Researcher: The target is a DUF6950 domain-containing protein, possibly just one domain of it, with this sequence: MGLDSALLSFLAAQERKNWDPATLNCMLFPAAWAIWLGHRDPVENWRGAFASEAEYLAIVRAAGGCVPLMEAAAARINARALAVPVCGAVGVIGSPNNPERQFGAIFDGSRWLVRFTNRIGSMAARPLAIWSI

The starting design is an 80-residue minibinder: MTLEEIKQTLRDLLHLIGYPPVEEIYLEGNKLIARHKSYPVIFHIRDGIAGFWDEDLGLVALDPEKDLYHFRFISKEEFN

Computed backbone of the complex, before any changes:
């Protein structure tokens, strides 16, 4: 099964799941994709670290944004940083200066996919960091 | 998609990108307006695409004509 087929299967599986507010953070959607591909859980040490959006944002601010958090997660699975996205890459997209406006995303070959409350959508926002996984 | 589903998708998007809670979303001509205390966020409906300019994210657009809700960047030329 190629990478494109694996991604389509993953996305179909994610659409069948009920939404959980904790999955709208910068790490959980890309981390789910990494696990689907057979990696160890890159965010195991952050699971249960927050019970609210306010606690999540406090963690993000303390780290200096979503990029440092995702760098740490990527390092746990030896993911390679990219300058340009390819299908199946993960990244942080959004505002370079406002950590509250940074989002974890998966590149489908054309668009950056993000997890919304009850669906997967896309967002045309600036990529701040990209990894191959 | 119903108008009410579009409004809820817009509320979810605005919350996700850090806008304050909106008091009201309504249609006015060819604009979908999300109002809050300080100023409205105005989405221009053009060719079935609702969008607005954000100083950090650029053009943020909702595409209600697709099965998946897509928020895609469009150029200022395309938006206007």
């Amino acid at each position: 099964m190629g990478l494109d087929s694996a991604l389509l299967s993953f996305l179909a599986a994610q659409e069948r799941k009920n939404w959980d507010p904790a999955t709208l953070n910068c790490m959980l959607f890309p981390a789910a994709w990494a696990i689907w591909l057979g990696h160890r859980d890159p965010v195991e040490n952050w699971r249960g670290a927050f019970a609210s959006e306010a606690e999540y944002l406090a963690i993000v601010r303390a780290a200096g944004g979503c990029v440092p958090l995702m760098e740490a997660a990527a390092a746990r699975i030896n993911a390679r940083a990219l300058a340009v996205p390819v299908c199946g890459a993960v990244g942080v997209i959004g505002s370079p200066n406002n950590p509250e406006r940074q989002f974890g995303a998966i590149f489908d070959g054309s668009r950056w996919l993000v997890r919304f409350t009850n669906r997967i959508g896309s967002m045309a926002a600036r990529p701040l960091a990209i990894w191959s996984i | 998609m119903t108008l009410e589903e579009i409004k809820q998708t817009l509320r979810d998007l605005l919350h996700l990108i850090g806008y304050p809670p909106v008091e009201e979303i309504y249609l006015e001509g060819n604009k979908l307006i999300a109002r809050h205390k300080s100023y409205p966020v105005i989405f221009h409906i053009r060719d079935g695409i609702a969008g607005f300019w954000d100083e950090d994210l650029g053009l943020v657009a909702l595409d209600p004509e697709k099965d998946l809700y897509h928020f895609r960047f469009i150029s200022k030329e395309e938006f206007n």

How does it sit on the target?

Modeller: The prediction cannot place it with any confidence. All the structures and outcomes here are a computational view of the interface, and none is a laboratory measurement.

Researcher: What does I17→N do, in the binder's first helix?

Modeller: This variant is expected to be a weaker binder. A hydrophobic side chain becomes a small polar amide, but neither design has a reliable pose, so contacts cannot explain the drop. The start remains the running best.

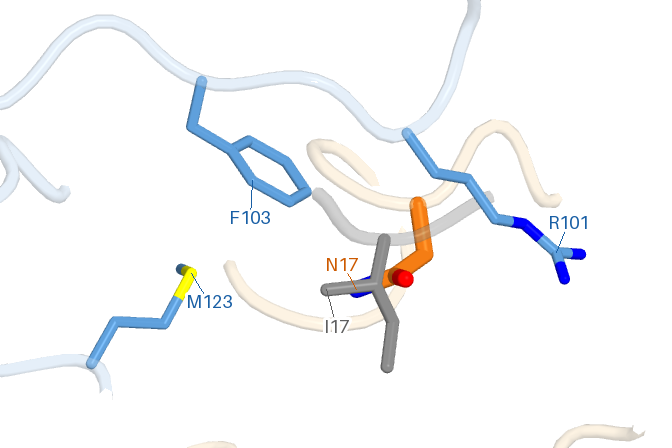
The binder edit I17→N near target R101, F103 and M123, with the old side chain gray, the new one orange and target residues blue. The close-ups each come from a single predicted structure, whose polar contacts are dashed; the text goes by what most predictions agree on, which may be fewer bonds.

Researcher: And L57→R, in the binder's fifth strand?

Modeller: A weaker binder is expected here too. Arginine brings length and positive charge in place of a compact hydrocarbon. The placement stays uncertain, leaving no contacts to compare, and L57 is kept.

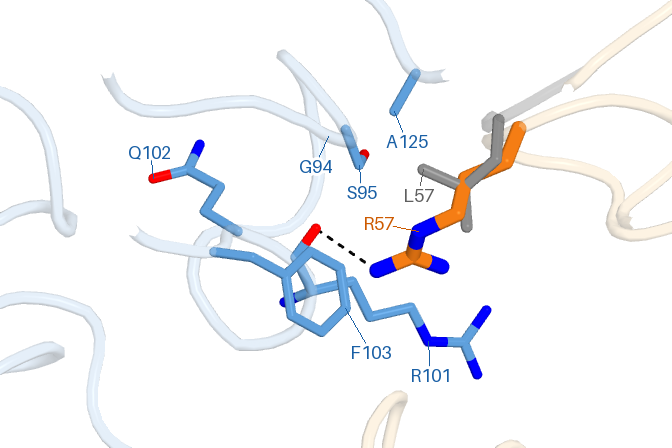
The binder edit L57→R, with target G94, S95, R101 and F103.

Researcher: What about F71→L, in its sixth strand?

Modeller: That is expected to be a much stronger binder, and it becomes the running best. There is now a defined pose, with binder L71 resting against target M123 and making a backbone-to-backbone hydrogen bond with target A124. The smaller, more flexible leucine may make it easier for the two strands to pair.

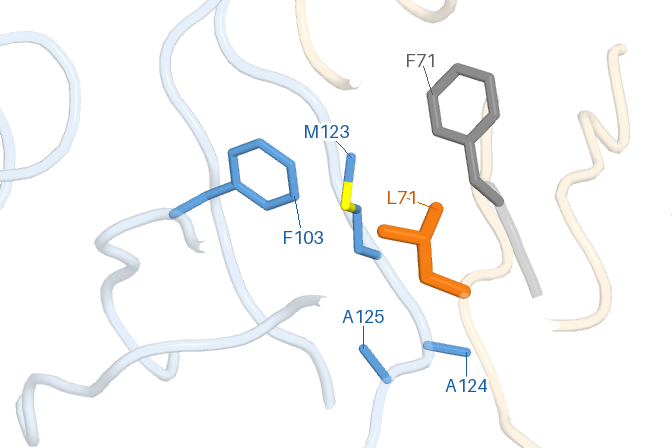
The binder edit F71→L beside target F103, M123 and A124, with the old binder laid onto the new pose.

Researcher: With L71 in place, how does F73→N fare in the nearby binder loop?

Modeller: It is expected to be a much weaker binder, so F73 stays. Neither residue has a consistent contact with the target, yet the variant sits differently. The ring may support the binder's own shape, though the contacts do not establish that.

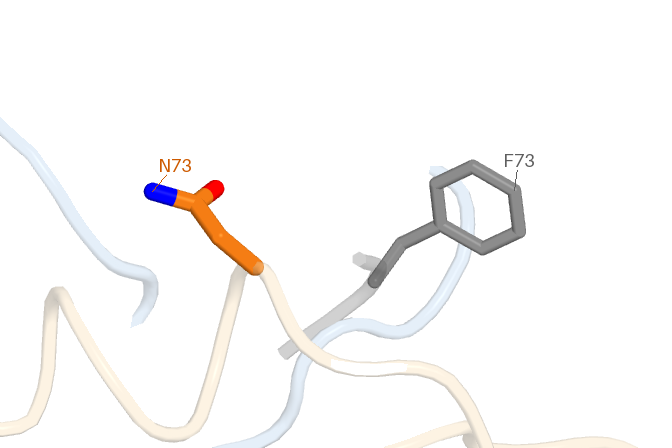
The binder edit F73→N, with the old binder laid onto the new pose and no target residue close enough to draw.

Researcher: What happens with D12→Q in the binder's first helix?

Modeller: The expectation is a far weaker binder. Binder D12 lies against target F116, whereas with glutamine the complex has no dependable arrangement. The edit both lengthens the side chain and removes its charge, and this variant cannot separate those effects. D12 is retained.

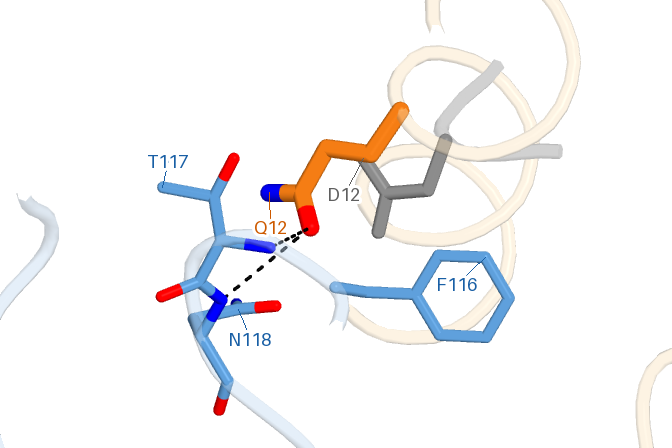
The binder edit D12→Q, with target F116, T117 and N118.

Researcher: And T9→A, in the same helix?

Modeller: This is expected to be a stronger binder, so A9 joins L71 in the running best. Both threonine and alanine only graze target R119. Elsewhere, binder L13 loses contact with target F116, and binder Y69 with target G121, so the contacts offer no clear reason for the gain. Alanine's greater preference for helices is one possibility.

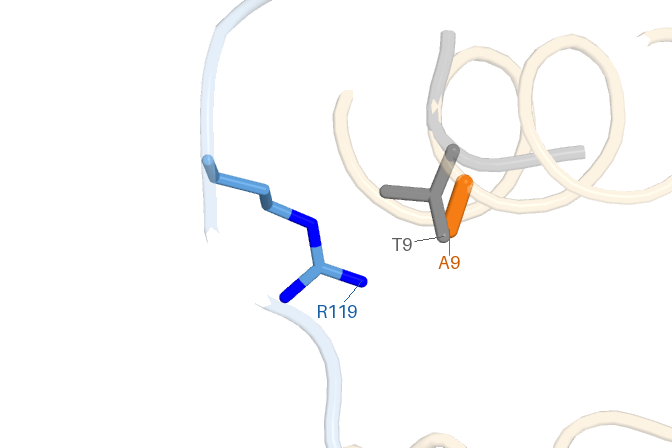
The binder edit T9→A beside target R119.

Researcher: How does F73→N behave now that the binder carries A9?

Modeller: Again it is expected to be a much weaker binder, and it is set aside. In this background binder F73 leans on target P96. Asparagine holds no lasting contact, and the binder takes another pose. Losing the ring against proline may contribute, but the earlier drop came without that contact, so it is probably not the whole cause.

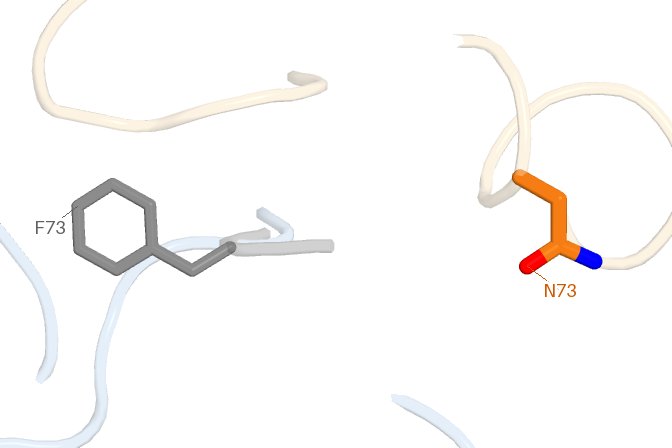
The binder edit F73→N, with the previous binder superimposed on the new pose and no target residue near enough to show.

Researcher: What does L71→W do on the sixth strand?

Modeller: It is expected to make a far weaker binder. In the running best, L71 nestles against target F103 and M123. Tryptophan keeps the backbone bond to target A124 but loses both of those contacts. The pose shifts, separating binder L68 from target R111 and binder Y69 from target M123. The double ring seems too bulky for this spot, and leucine stays.

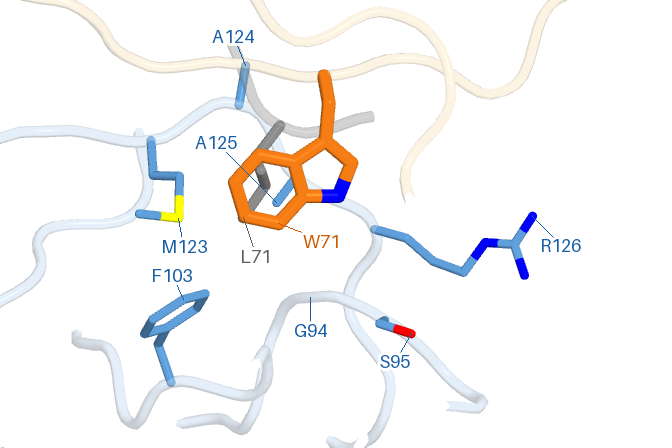
The binder edit L71→W, with target G94, F103, M123 and A124.

Researcher: And Y69→D, along that strand?

Modeller: A much weaker binder is expected, so the edit is dropped. Binder Y69 lies against target F116 and M123, hydrogen-bonds to target R119, and pairs its backbone with target S122 and A124. Aspartate maintains none of this, and the binder sits differently. A short, charged side chain is probably a poor substitute for a ring on that hydrophobic surface.

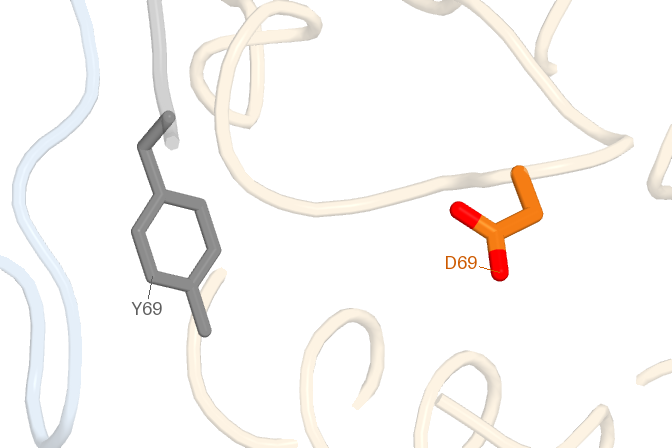
The binder edit Y69→D, with the old binder laid onto the new pose and no target residue within drawing distance.

Researcher: Back in the binder's first helix, what about L16→E?

Modeller: That variant is expected to be a far weaker binder. Binder L16 fits against target F103, V114 and F116, and with glutamate no convincing pose emerges. Burying a carboxylate among those nonpolar groups would strip away its water with little in return, which likely explains the loss. L16 stays.

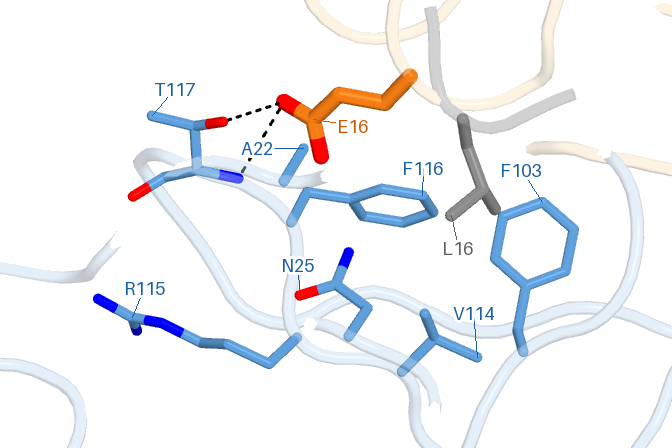
The binder edit L16→E, with target residues including F103, V114 and F116.

Researcher: How does Y69→F compare with the running best?

Modeller: It is expected to be about as strong a binder, and the running best keeps tyrosine. Phenylalanine preserves the contacts with target F116 and M123 and the backbone bonds to target S122 and A124. It rests against target R119 instead of hydrogen-bonding to it. Taken with the aspartate variant, this suggests that the ring matters much more than the hydroxyl.

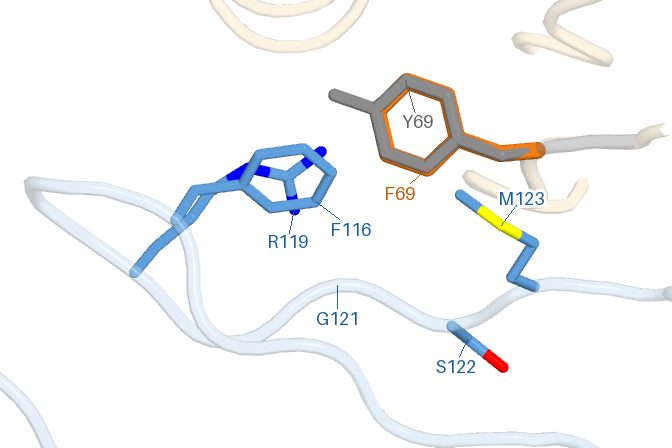
The binder edit Y69→F, with target F116, R119, S122 and M123.

Researcher: What about L71→I?

Modeller: Predicted binding is essentially unchanged, and L71 carries forward. Isoleucine gives up the contact with target F103 but still meets target M123 and bonds to the backbone of target A124. The position appears to accept either branching pattern in an aliphatic side chain of this size.

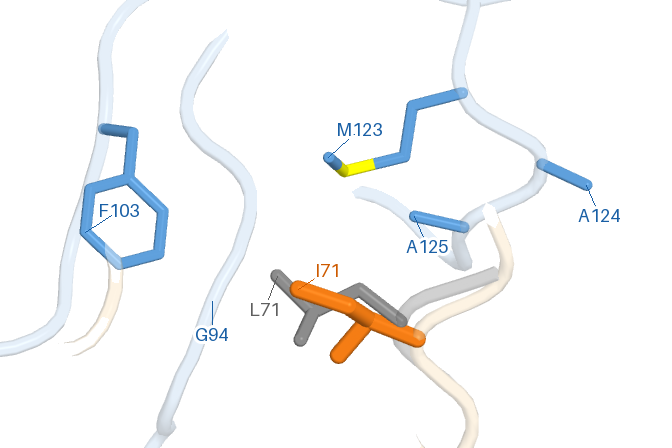
The binder edit L71→I, with target F103, M123 and A124.

Researcher: And L71→F, which restores the starting residue while keeping A9?

Modeller: This is expected to be a weaker binder, so leucine remains. Binder F71 keeps the contacts with target M123 and A124, trades target F103 for F116, and adds a backbone bond to target S122. Those contacts alone do not explain the decline. Across the variants at this position, the likeliest reading is that aromatic bulk fits less comfortably than leucine or isoleucine.

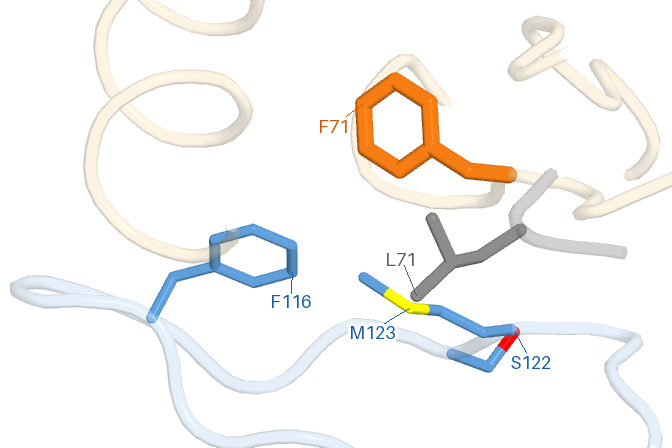
The binder edit L71→F beside target F116, S122 and M123, with the old binder laid onto the new pose.

Researcher: What does D12→N do in the first helix?

Modeller: It is expected to give a much weaker binder and is not kept. Binder D12 contacts target F116, while the asparagine variant cannot be placed reliably. Asparagine is nearly the size of aspartate, so this variant and the glutamine one together point to the negative charge. No salt bridge from D12 to the target appears, however, so why the charge would matter is unresolved.

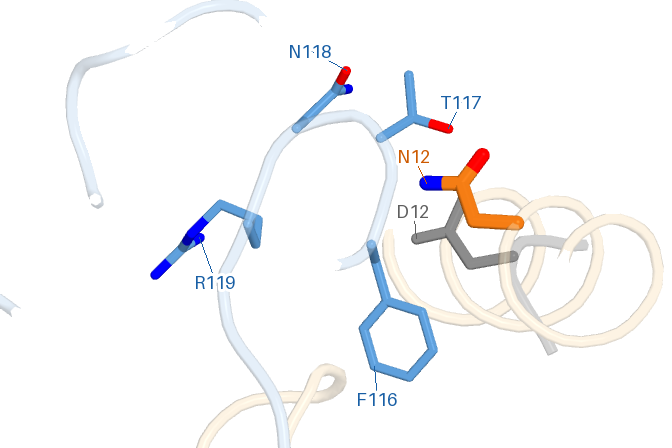
The binder edit D12→N, with target F116, T117, N118 and R119.

Researcher: And I17→E, further along that helix?

Modeller: A far weaker binder is expected, and I17 stays. Binder I17 sits against target F103 and has a backbone hydrogen bond with target R101. With glutamate, the pose becomes uncertain. Asparagine was also unfavorable in the starting design, so the position seems to need a hydrophobic side chain, even with an arginine nearby.

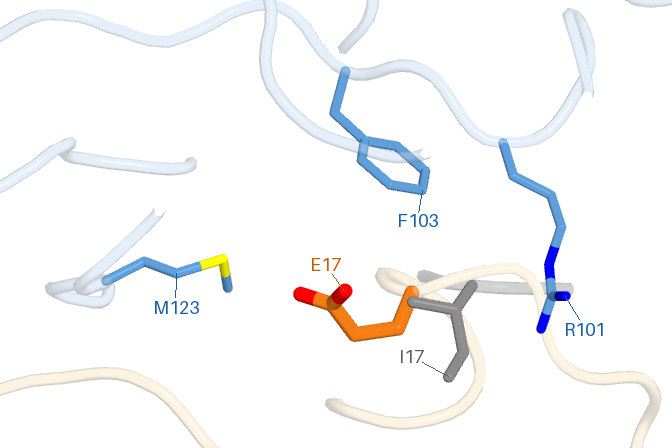
The binder edit I17→E near target R101, F103 and M123, with the variant laid onto the earlier design's pose.

Researcher: How does H70→V fare, in the sixth strand?

Modeller: It is expected to be a stronger binder and becomes the running best. Binder H70 rests on target A124, which valine only brushes. Elsewhere, binder D56 comes to lie against target R101 as binder L57 leaves it, and binder L71 loses contact with target F103. These exchanges do not clearly account for the gain. Valine favors strands, so it may steady the backbone between binder Y69 and L71, both of which pair with the target.

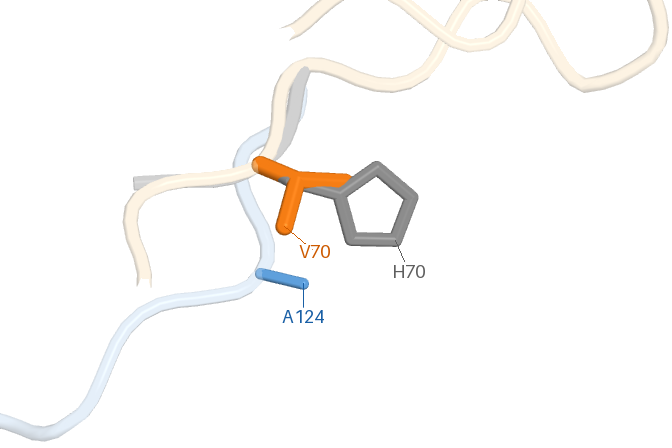
The binder edit H70→V beside target A124.

Researcher: Which design is best overall?

Modeller: The one carrying T9→A/H70→V/F71→L. It is expected to be a much stronger binder than the start, and its interface is predicted with confidence.

Its sequence is: MTLEEIKQALRDLLHLIGYPPVEEIYLEGNKLIARHKSYPVIFHIRDGIAGFWDEDLGLVALDPEKDLYVLRFISKEEFN

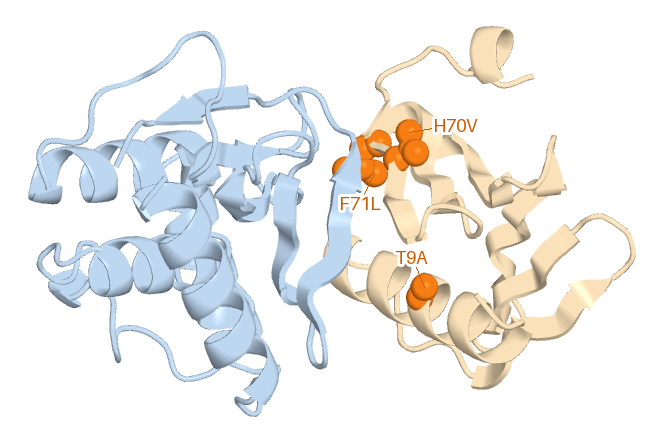
The whole final complex, with the target pale blue, the binder pale orange and the side chains that differ from the start as orange spheres.

Researcher: So what does this target want from a binder?

Modeller: The predictions favor a strand that pairs with the backbone of target S122 and A124 while covering the adjacent hydrophobic surface. That calls for tyrosine or phenylalanine at binder position 69, against target F116 and M123, and leucine or isoleucine at binder position 71. From the helix, they favor hydrophobic binder residues at 16 and 17, which between them cover target F103, V114 and F116. They also prefer the binder's D12, F73, A9 and V70, for reasons the contacts leave partly or wholly unexplained.

Around that core, the final model has salt bridges from binder D54 and D56 to target R101, and from binder D67 to target R119. Binder D56 also hydrogen-bonds to target S95 and N98, and binder L68 lies against target R111 and S122 through A124, though no variant tests these four binder positions. Binder L57 covers target G94 and S95.

The predictions argue against charged or polar replacements like those tried at binder positions 16, 17, 57 and 73, aspartate at 69, a neutral amide at 12, and aromatic bulk at 71, especially tryptophan.